# Variants of a nanobody designed against a cyanobacterial STAS domain-containing protein

The target was a STAS domain-containing protein from Cyanobacteriota: MEVKTNDYRVWYDPETATVNFQGLIRESQIADYKPLEELLEAIIAQKPPVIAMNLQELEFLNSSGMTILSRFVIGVRNKKIIQLVVRASKKIAWQNKSLANWQRLMPGITLQYE

Starting nanobody (VHH), numbered sequentially: EVQLVESGGGLVQPGGSLRLSCAASGFSFSDSVMAWYRQAPGKGRELVAGINVDGNPNYADSVKGRFTISRDNAKNTLYLQMNSLRPEDTAVYYCAAYPVLTPGVPLAYHWGQGTLVTVSS

Predicted starting complex, target first:
């Protein structure tokens, strides 16, 4: 399960229960995010007991990309049985504000900074 | 050291029942997501059931209504009650732990050695 473009890569590793985000998520049209939305929805549909979001290499996320990832967090919350873990980087500026917003959406998030 | 030791596997006829146990040590069991996975010969590992830190379970569609996952945090033990067993349930069953409140430790599944369940007439 993978989405790869010239700017970014997102892939799911079931052995670590981790969806990895790498690069610059900055598509200008919402339709270009459909493959990413489908990947994230497919992960939730498997109903894993844990999902880890690895954001340590996600250098940039535009407002449309933020909307897509926030919908994913809401989708995980709505299943109620999925534990969500977020691996973040203090070096990547967009993450500080966005992680606070996601914690308000889903208070049970476990945050790990590196 | 994280240790997960499964027991309760064996040979059973179709329609029969088994109860699997997983004794856990070396980590905070109550702060871990616990799961049962299985692997049939020549196939990949698949999730059978999971149970989160709050005790809320989930199940693969193929076992829903037949299997029950539970945890006893006082005994650090994970259980799988398997009813109405079918030949398709034949697999090695693995206990898995995912500690979620362990700062500075890489997030990954920790696995037991597995216990064989054979459903055959």
């Amino acid at each position: 399960m993978e989405v790869k473009t010239n700017d970014y890569r997102v892939w799911y590793d079931p052995e670590t229960a981790t969806v990895n985000f790498q690069g610059l998520i900055r598509e200008s049209q919402i339709a270009d995010y459909k493959p990413l939305e489908e990947l994230l929805e497919a992960i939730i549909a498997q109903k894993p007991p844990v999902i880890a979001m690895n954001l340590q290499e996600l250098e940039f996320l535009n407002s449309s990309g933020m909307t897509i990832l926030s919908r994913f967090v809401i989708g995980v919350r709505n299943k109620k049985i999925i534990q969500l873990v977020v691996r973040a980087s203090k070096k990547i500026a967009w993450q500080n504000k966005s992680l606070a917003n996601w914690q308000r959406l889903m208070p049970g998030i476990t945050l790990q900074y590196e | 050291e994280v240790q997960l030791v499964e027991s309760g596997g064996g040979l059973v006829q179709p329609g029969g029942s088994l109860r699997l146990s997983c004794a856990a040590s070396g980590f905070s069991f109550s702060d871990s997501v616990m799961a049962w996975y299985r692997q049939a010969p020549g196939k990949g590992r698949e999730l059978v059931a999971g149970i989160n830190v709050d005790g809320n379970p989930n199940y693969a569609d193929s076992v829903k209504g037949r299997f029950t996952i539970s945890r006893d945090n006082a005994k650090n033990t994970l259980y799988l009650q398997m009813n109405s067993l079918r030949p398709e349930d034949t697999a090695v069953y693995y206990c898995a732990a995912y500690p979620v409140l362990t700062p500075g430790v890489p997030l990954a599944y920790h696995w037991g050695q597995g216990t064989l369940v054979t459903v055959s007439s």

All structures and effects on binding were computed predictions, and none was measured.

1. The first mutant, with S28T in CDR1 and V53L in CDR2, ranked better than the starting design and became the parent, the best design so far. V53 had only grazed target Q83, whereas the longer leucine packed against it. Position 28 had no steady target contact with either side chain, and binder K64 no longer lay near the like-charged target K47. The added packing was a plausible source of the gain, although the swaps were not tested separately.

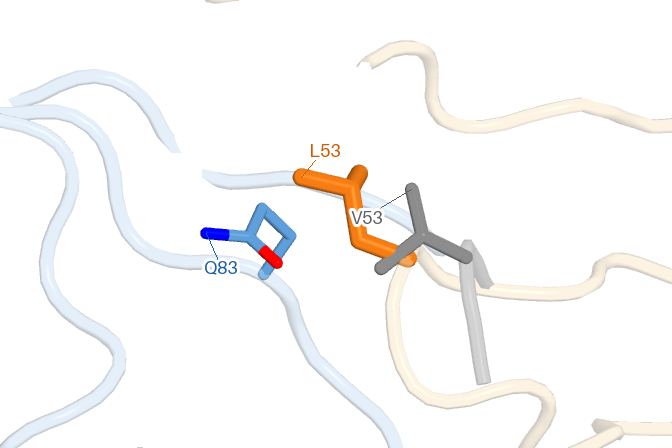
V53L beside target Q83, with the old side chain in gray, the new one in orange and the target residue in blue. These views use one predicted model apiece and draw its polar contacts as dashes; only those that persist from model to model count as bonds in the text.

2. L107G, in CDR3, was predicted to weaken binding. The leucine had rested against target V85, R87 and Q112, while glycine made only a glancing contact with target T16. This part of the target's strands appeared to favor a side chain long enough to reach it, and the parent kept L107.

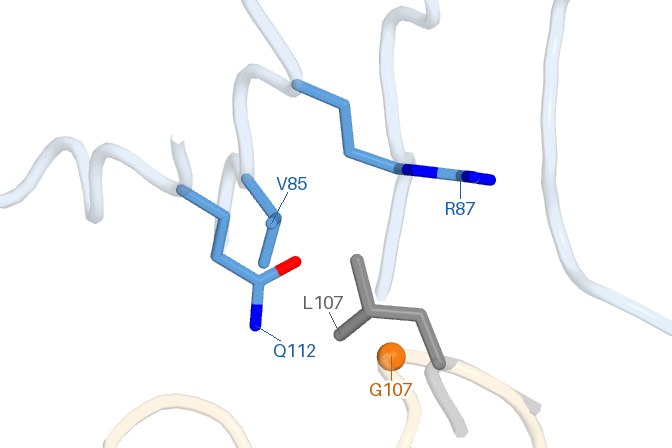
L107G with target V85, R87 and Q112.

3. The CDR2 swaps L53W and N58D together ranked far worse than the parent. L53 had packed against target Q83, and N58 had hydrogen-bonded to the backbone of target K47 while touching target I81. The mutant could not be placed on the target with confidence, so its contacts were unknown. Either the bulk of tryptophan or the charge of aspartate, which lacks asparagine's hydrogen-bond donor, might have been responsible.

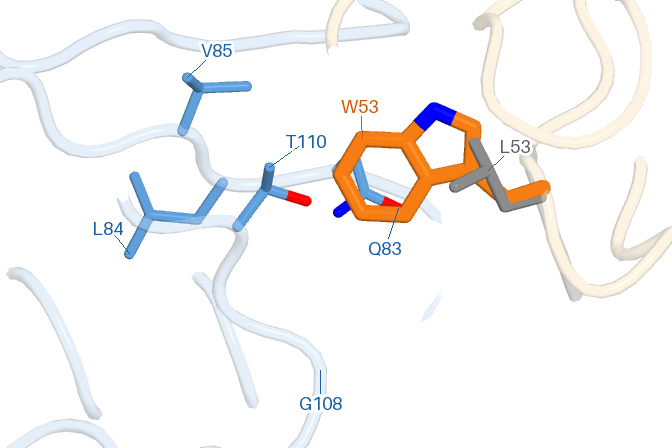
L53W laid onto the parent's pose, with target Q83, L84, V85, G108 and T110.

4. Combining P106R with L107P in CDR3 was predicted to be deleterious. P106 had no steady target contact, and arginine merely brushed target T16. Proline at 107 still met target R87 but lost the leucine's contacts with target V85 and Q112. The shorter reach probably contributed, although shifting a proline by one position could also have strained the loop.

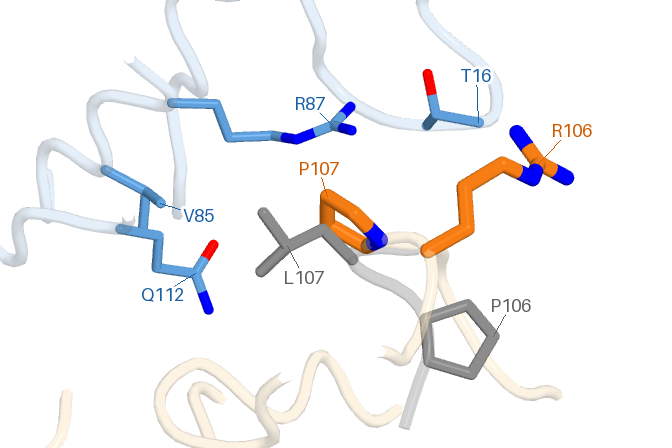
L107P and P106R with target T16, V85, R87 and Q112.

5. V33I, in CDR1, came out behind in the prediction. Valine and isoleucine both sat against target P49, V50 and Q83, so the contacts did not explain the result. One possibility was that the site had little room for an extra carbon.

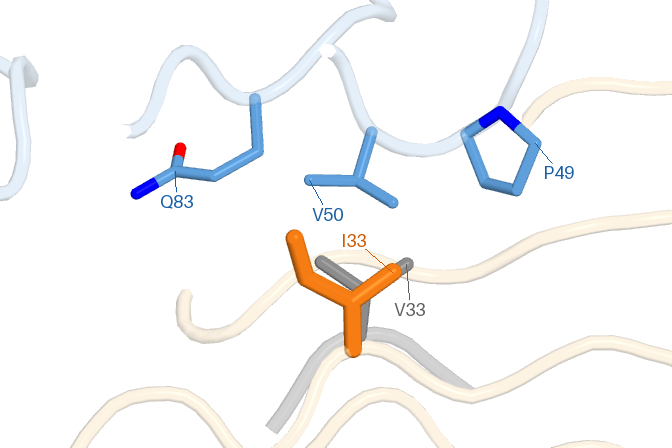
V33I with target P49, V50 and Q83.

6. The CDR3 pair V100L and Y109F was predicted to be neutral, and the parent was retained. Position 100 kept its contact with target V85 and its backbone hydrogen bond to target Q112, but traded target T110 for Q83. F109 preserved the tyrosine's packing against target A17 and V50, adding target P49 and a backbone-to-backbone hydrogen bond with target E15. Binder L107 meanwhile lost contact with target V85, so gains and losses may have cancelled.

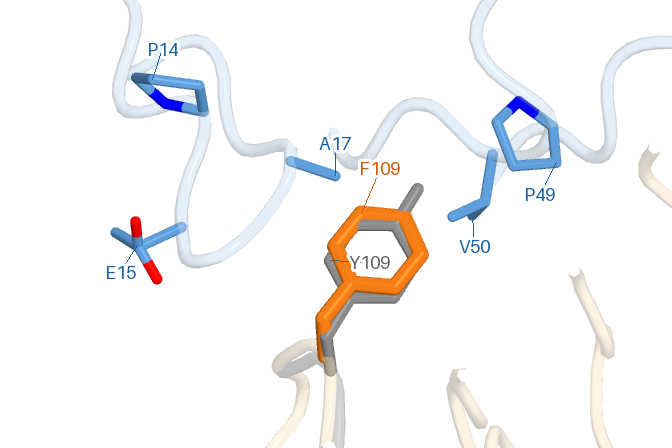
Y109F with target P14, E15, A17, P49 and V50.

7. A mutant carrying V100H and L107R was predicted to impair binding. H100 retained target V85 and the backbone bond to target Q112 but lost target T110. R107 replaced the leucine's packing with a hydrogen bond to target Q112 and a salt bridge to target E114, while bringing its positive charge close to target R87. Binder Y109 gained a backbone bond with target E15. In this combination, the new polar contacts apparently did not make up for the costs.

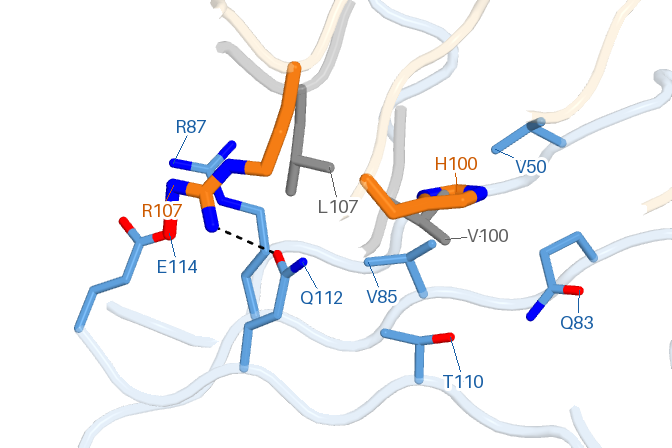
L107R and V100H with target V85, R87, T110, Q112 and E114.

8. N52L, in CDR2, was predicted to strengthen binding, and this mutant became the parent. The asparagine had only skimmed target K80 and I81, whereas leucine settled against target I81, I82 and Q83. Binder Y109 also gained the backbone bond with target E15. Because the swap was made alone, the improvement could be assigned to it, most likely because a nonpolar side chain suited the target's two loop isoleucines better than an amide did.

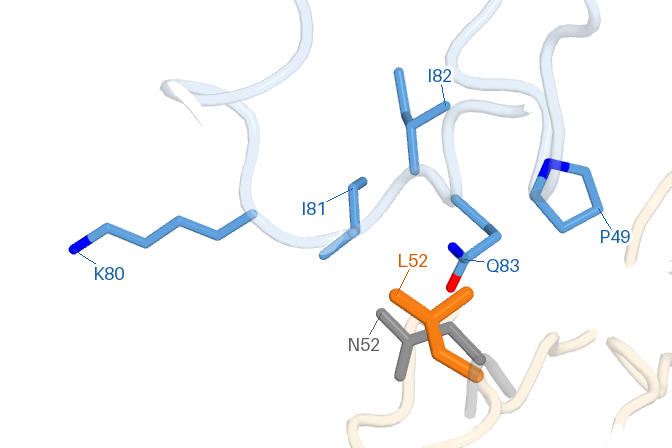
N52L with target P49, K80, I81, I82 and Q83.

9. L52F with N56Q, both in CDR2, came out far behind in the prediction. In the parent, L52 had lain against target I81, I82 and Q83, and N56 had hydrogen-bonded to the backbone of target K80. No reliable pose was obtained for the mutant. Both swaps enlarged side chains facing the same target loop, which suggested crowding, but neither could be singled out.

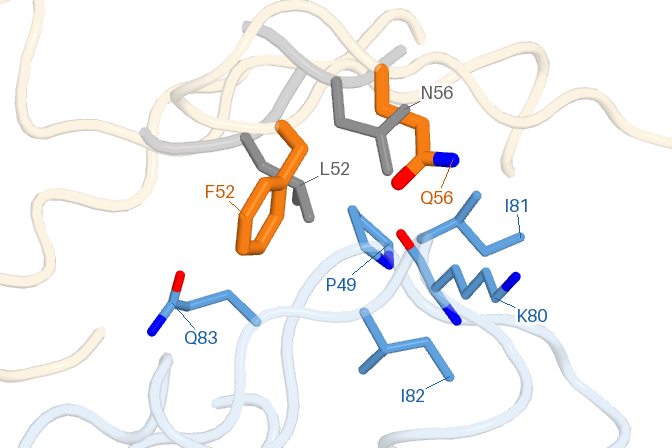
L52F and N56Q with target P49, K80, I81, I82 and Q83.

10. Pairing V33M with N58A was predicted to be strongly deleterious. V33 had contacted target P49 and Q83 in this parent, while methionine contacted target P49 and V50. Alanine at 58 still touched target I81 but had no amide to offer the nearby backbone. These modest contact changes did not account for the size of the drop, although the result agreed with V33I in suggesting limited room at position 33.

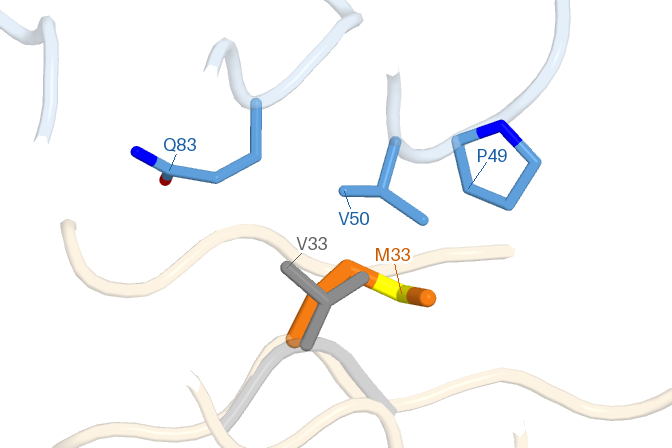
V33M with target P49, V50 and Q83.

11. The CDR3 swaps L107R and A108S ranked about level with the parent and were not carried forward. R107 again gave up the leucine's packing, formed a salt bridge with target E114 and lay near target R87. S108 touched target T16 as alanine had, and binder N58 gained a hydrogen bond to the backbone of target I81. Arginine could thus be tolerated at 107, hinting that V100H had contributed to the loss in mutant 7, though the parents differed.

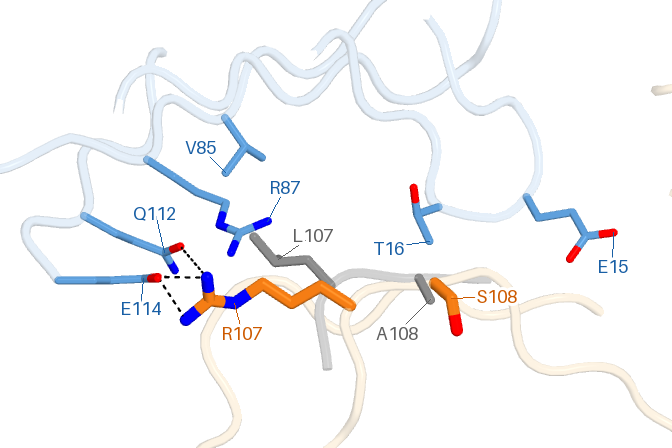
L107R and A108S with target E15, T16, V85, R87, Q112 and E114.

12. L53T together with N58E was predicted to weaken binding. Threonine hydrogen-bonded to target Q83 where leucine had packed against it, and glutamate preserved the contact of position 58 with target I81. The hydrogen bond may have been a poor exchange for nonpolar packing, or a carboxylate may have sat badly near the target's backbone carbonyls.

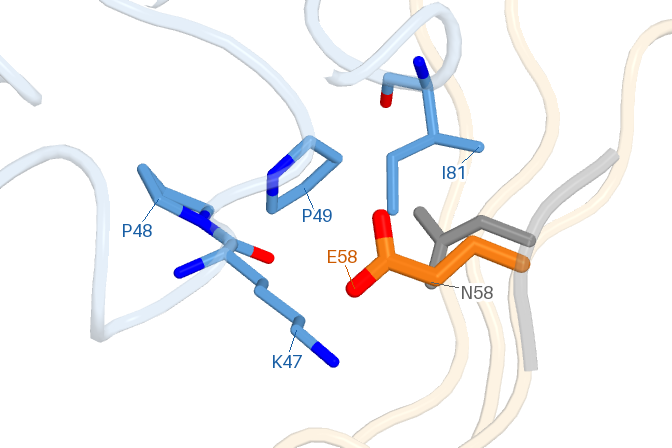
N58E with target K47, P48, P49 and I81.

13. Y109F on its own was predicted to leave binding essentially unchanged, and the parent stayed as it was. Both rings lay against target A17, P49 and V50, and both residues made the backbone bond with target E15. The tyrosine hydroxyl therefore seemed dispensable.

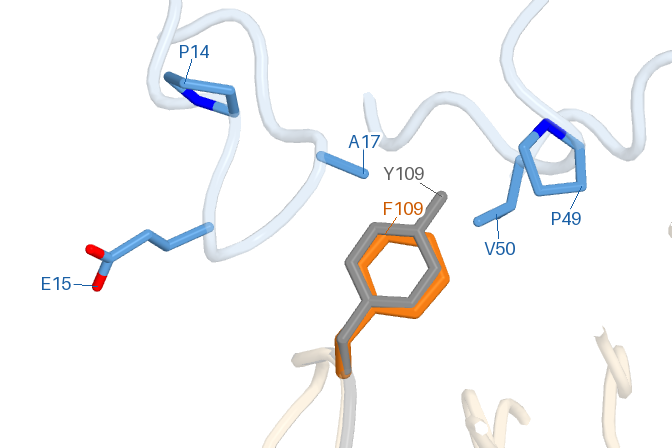
Y109F beside target P14, E15, A17, P49 and V50.

14. The mutant with V33N and A108L ranked far worse. V33 had packed against target P49 and Q83, and A108 against target T16, but the new complex was too uncertain for contacts to be assigned. A polar amide beside target P49 could have been costly to bury, although a poor fit of leucine at 108 could not be excluded.

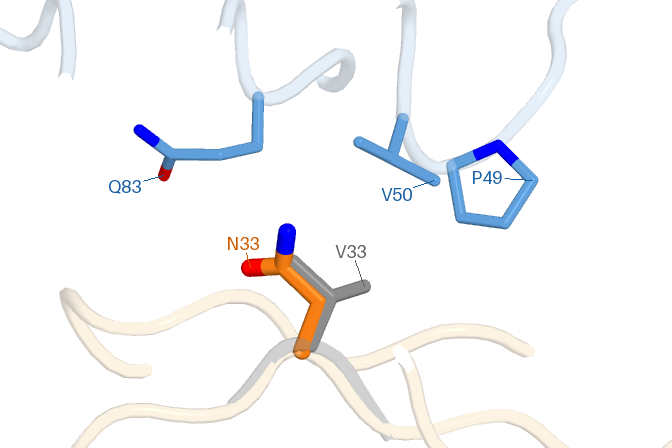
V33N laid onto the parent's pose, with target P49, V50 and Q83.

15. L53S in CDR2 and Y98V in CDR3 were together predicted to impair binding. Serine replaced packing on target Q83 with backbone and side-chain hydrogen bonds to it. Y98 had hydrogen-bonded to the backbone of target T16 and covered target T16, A17 and V50, of which valine reached only V50. Binder L107 also lost target R87 and Q112 while gaining target A52, and binder Y109 lost target V50. The tyrosine may therefore have helped seat the rest of CDR3.

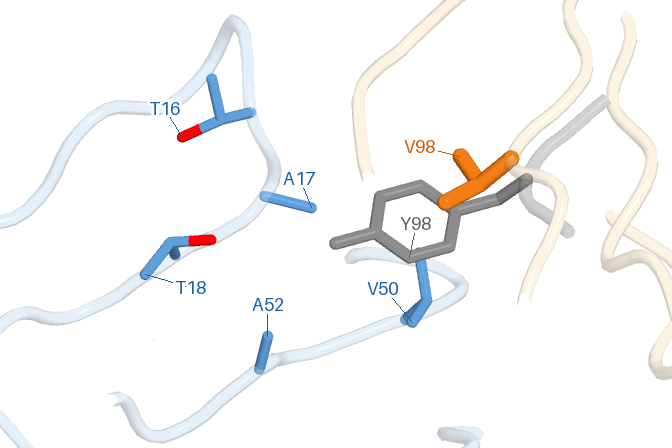
Y98V with target T16, A17, T18, V50 and A52.

16. N56I combined with Y98M was predicted to weaken binding greatly. In the parent, N56 and Y98 had hydrogen-bonded to the target backbone at K80 and T16, respectively. Neither replacement side chain could donate such a bond. Loss of both anchors was a reasonable explanation, but the mutant gave no dependable pose in which to check it.

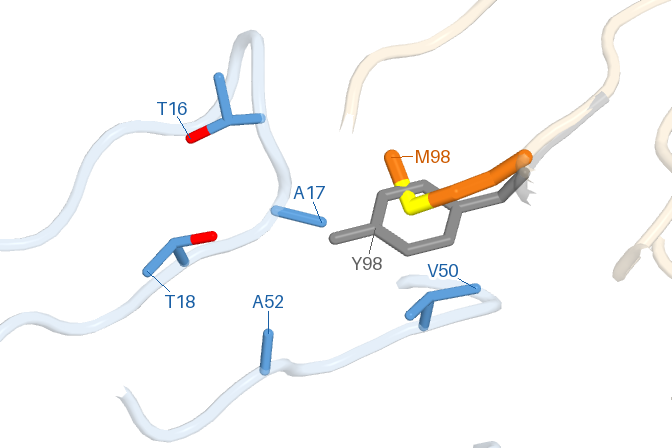
Y98M with target T16, A17, T18, V50 and A52.

17. With L107E and Y109M, the design fell far behind the parent in the prediction. L107 had packed against target V85, R87 and Q112, and Y109 against target A17, P49 and V50. The mutant's binding mode remained unresolved. Any attraction between glutamate and target R87 seemed insufficient to offset removing both a leucine and an aromatic ring from the interface.

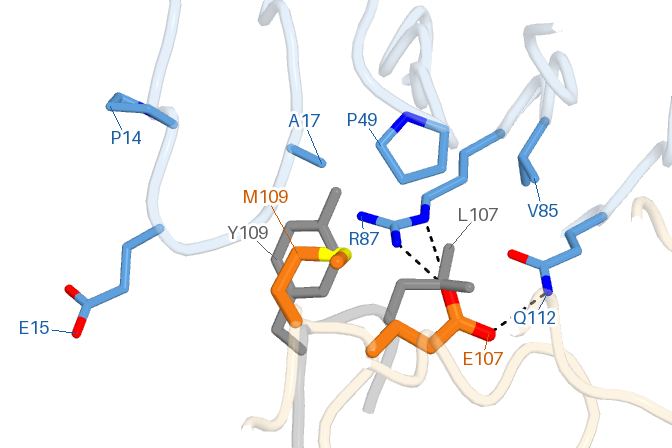
L107E and Y109M with target E15, A17, P49, V85, R87 and Q112.

18. The adjacent CDR3 swaps A108R and Y109W were predicted to improve binding greatly, and both passed into the parent. A108 had touched only target T16, whereas arginine packed against target E15 and T16 and formed a salt bridge with that glutamate. W109 kept the backbone bond with target E15 and the packing against target P49 and V50, but not A17. Binder framework residue W111 gained a hydrogen bond to target E15, and binder N58 gained one to the backbone of target I81. The fuller engagement of target E15 offered a likely explanation, but the share of each swap was unknown.

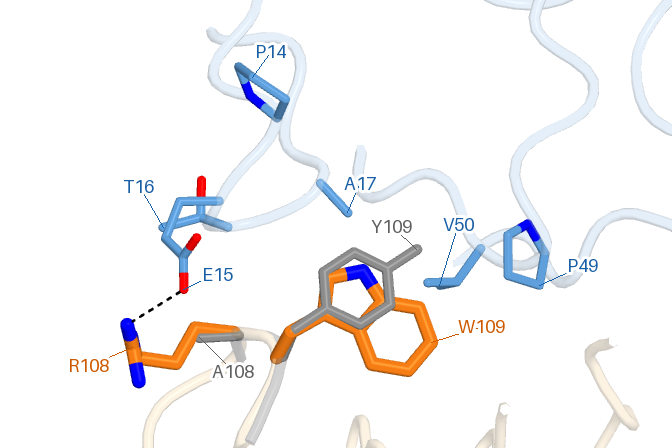
Y109W and A108R with target P14, E15, T16, A17, P49 and V50.

19. Y98R with the reversion R108A ranked far worse than this parent. The swaps removed the tyrosine that had covered target T16, A17 and V50 and the arginine that had paired with target E15. The mutant could not be positioned confidently. Losing the salt bridge, placing a charge against a largely nonpolar patch, or both could have caused the decline.

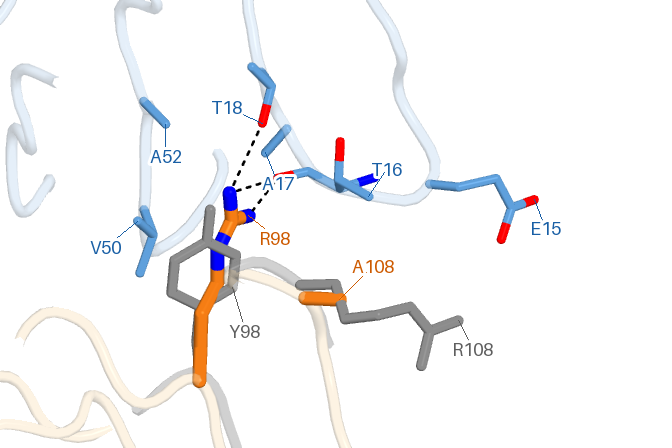
Y98R and R108A with target E15, T16, A17, T18, V50 and A52.

Mutant 18 was the best design overall and ranked far better than the starting nanobody. It carried S28T, N52L, V53L, A108R and Y109W, and its interface was predicted with confidence.

Final sequence: EVQLVESGGGLVQPGGSLRLSCAASGFTFSDSVMAWYRQAPGKGRELVAGILLDGNPNYADSVKGRFTISRDNAKNTLYLQMNSLRPEDTAVYYCAAYPVLTPGVPLRWHWGQGTLVTVSS

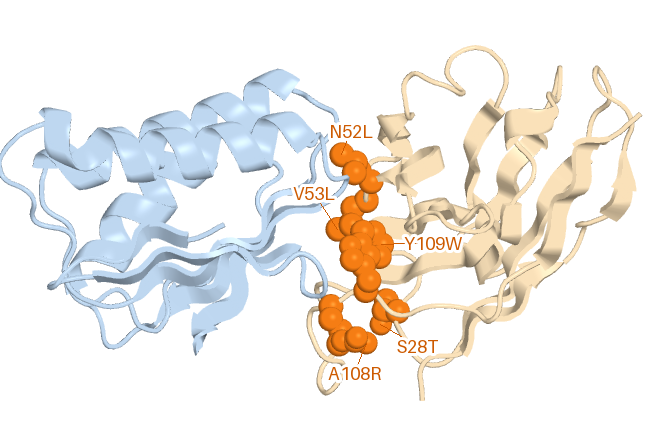
The final complex, with the target in pale blue, the binder in pale orange and side chains that differ from the start as orange spheres.

The predictions favored a binder that covered the target surface around P49, V50 and I81 to Q83 with closely fitting nonpolar side chains. This meant valine at binder position 33, where even isoleucine ranked worse, and leucine at 52 and 53, with framework L47 also resting on target P49. Binder asparagines 56 and 58 bordered this patch with hydrogen bonds to the backbone of the target's loops.

At target E15 to A17, the favored CDR3 combination was tyrosine at 98 for packing and a hydrogen bond, arginine at 108 for the salt bridge, and an aromatic ring at 109. Tryptophan and arginine were supported only as a pair. On the target's strands, binder V100 and L101 supplied nonpolar contacts, and position 107 appeared to need reach, with leucine retained and arginine tolerated in one combination.

The predictions disfavored glycine at binder position 107, as well as combinations that put proline or glutamate there, aromatic bulk at 52 or 53, small polar residues at 53, or acidic residues at 58. Every mutant that replaced binder V33, N56, N58 or Y98 also ranked worse. Most of these swaps were made in pairs, so the preferences at individual positions remained inferences.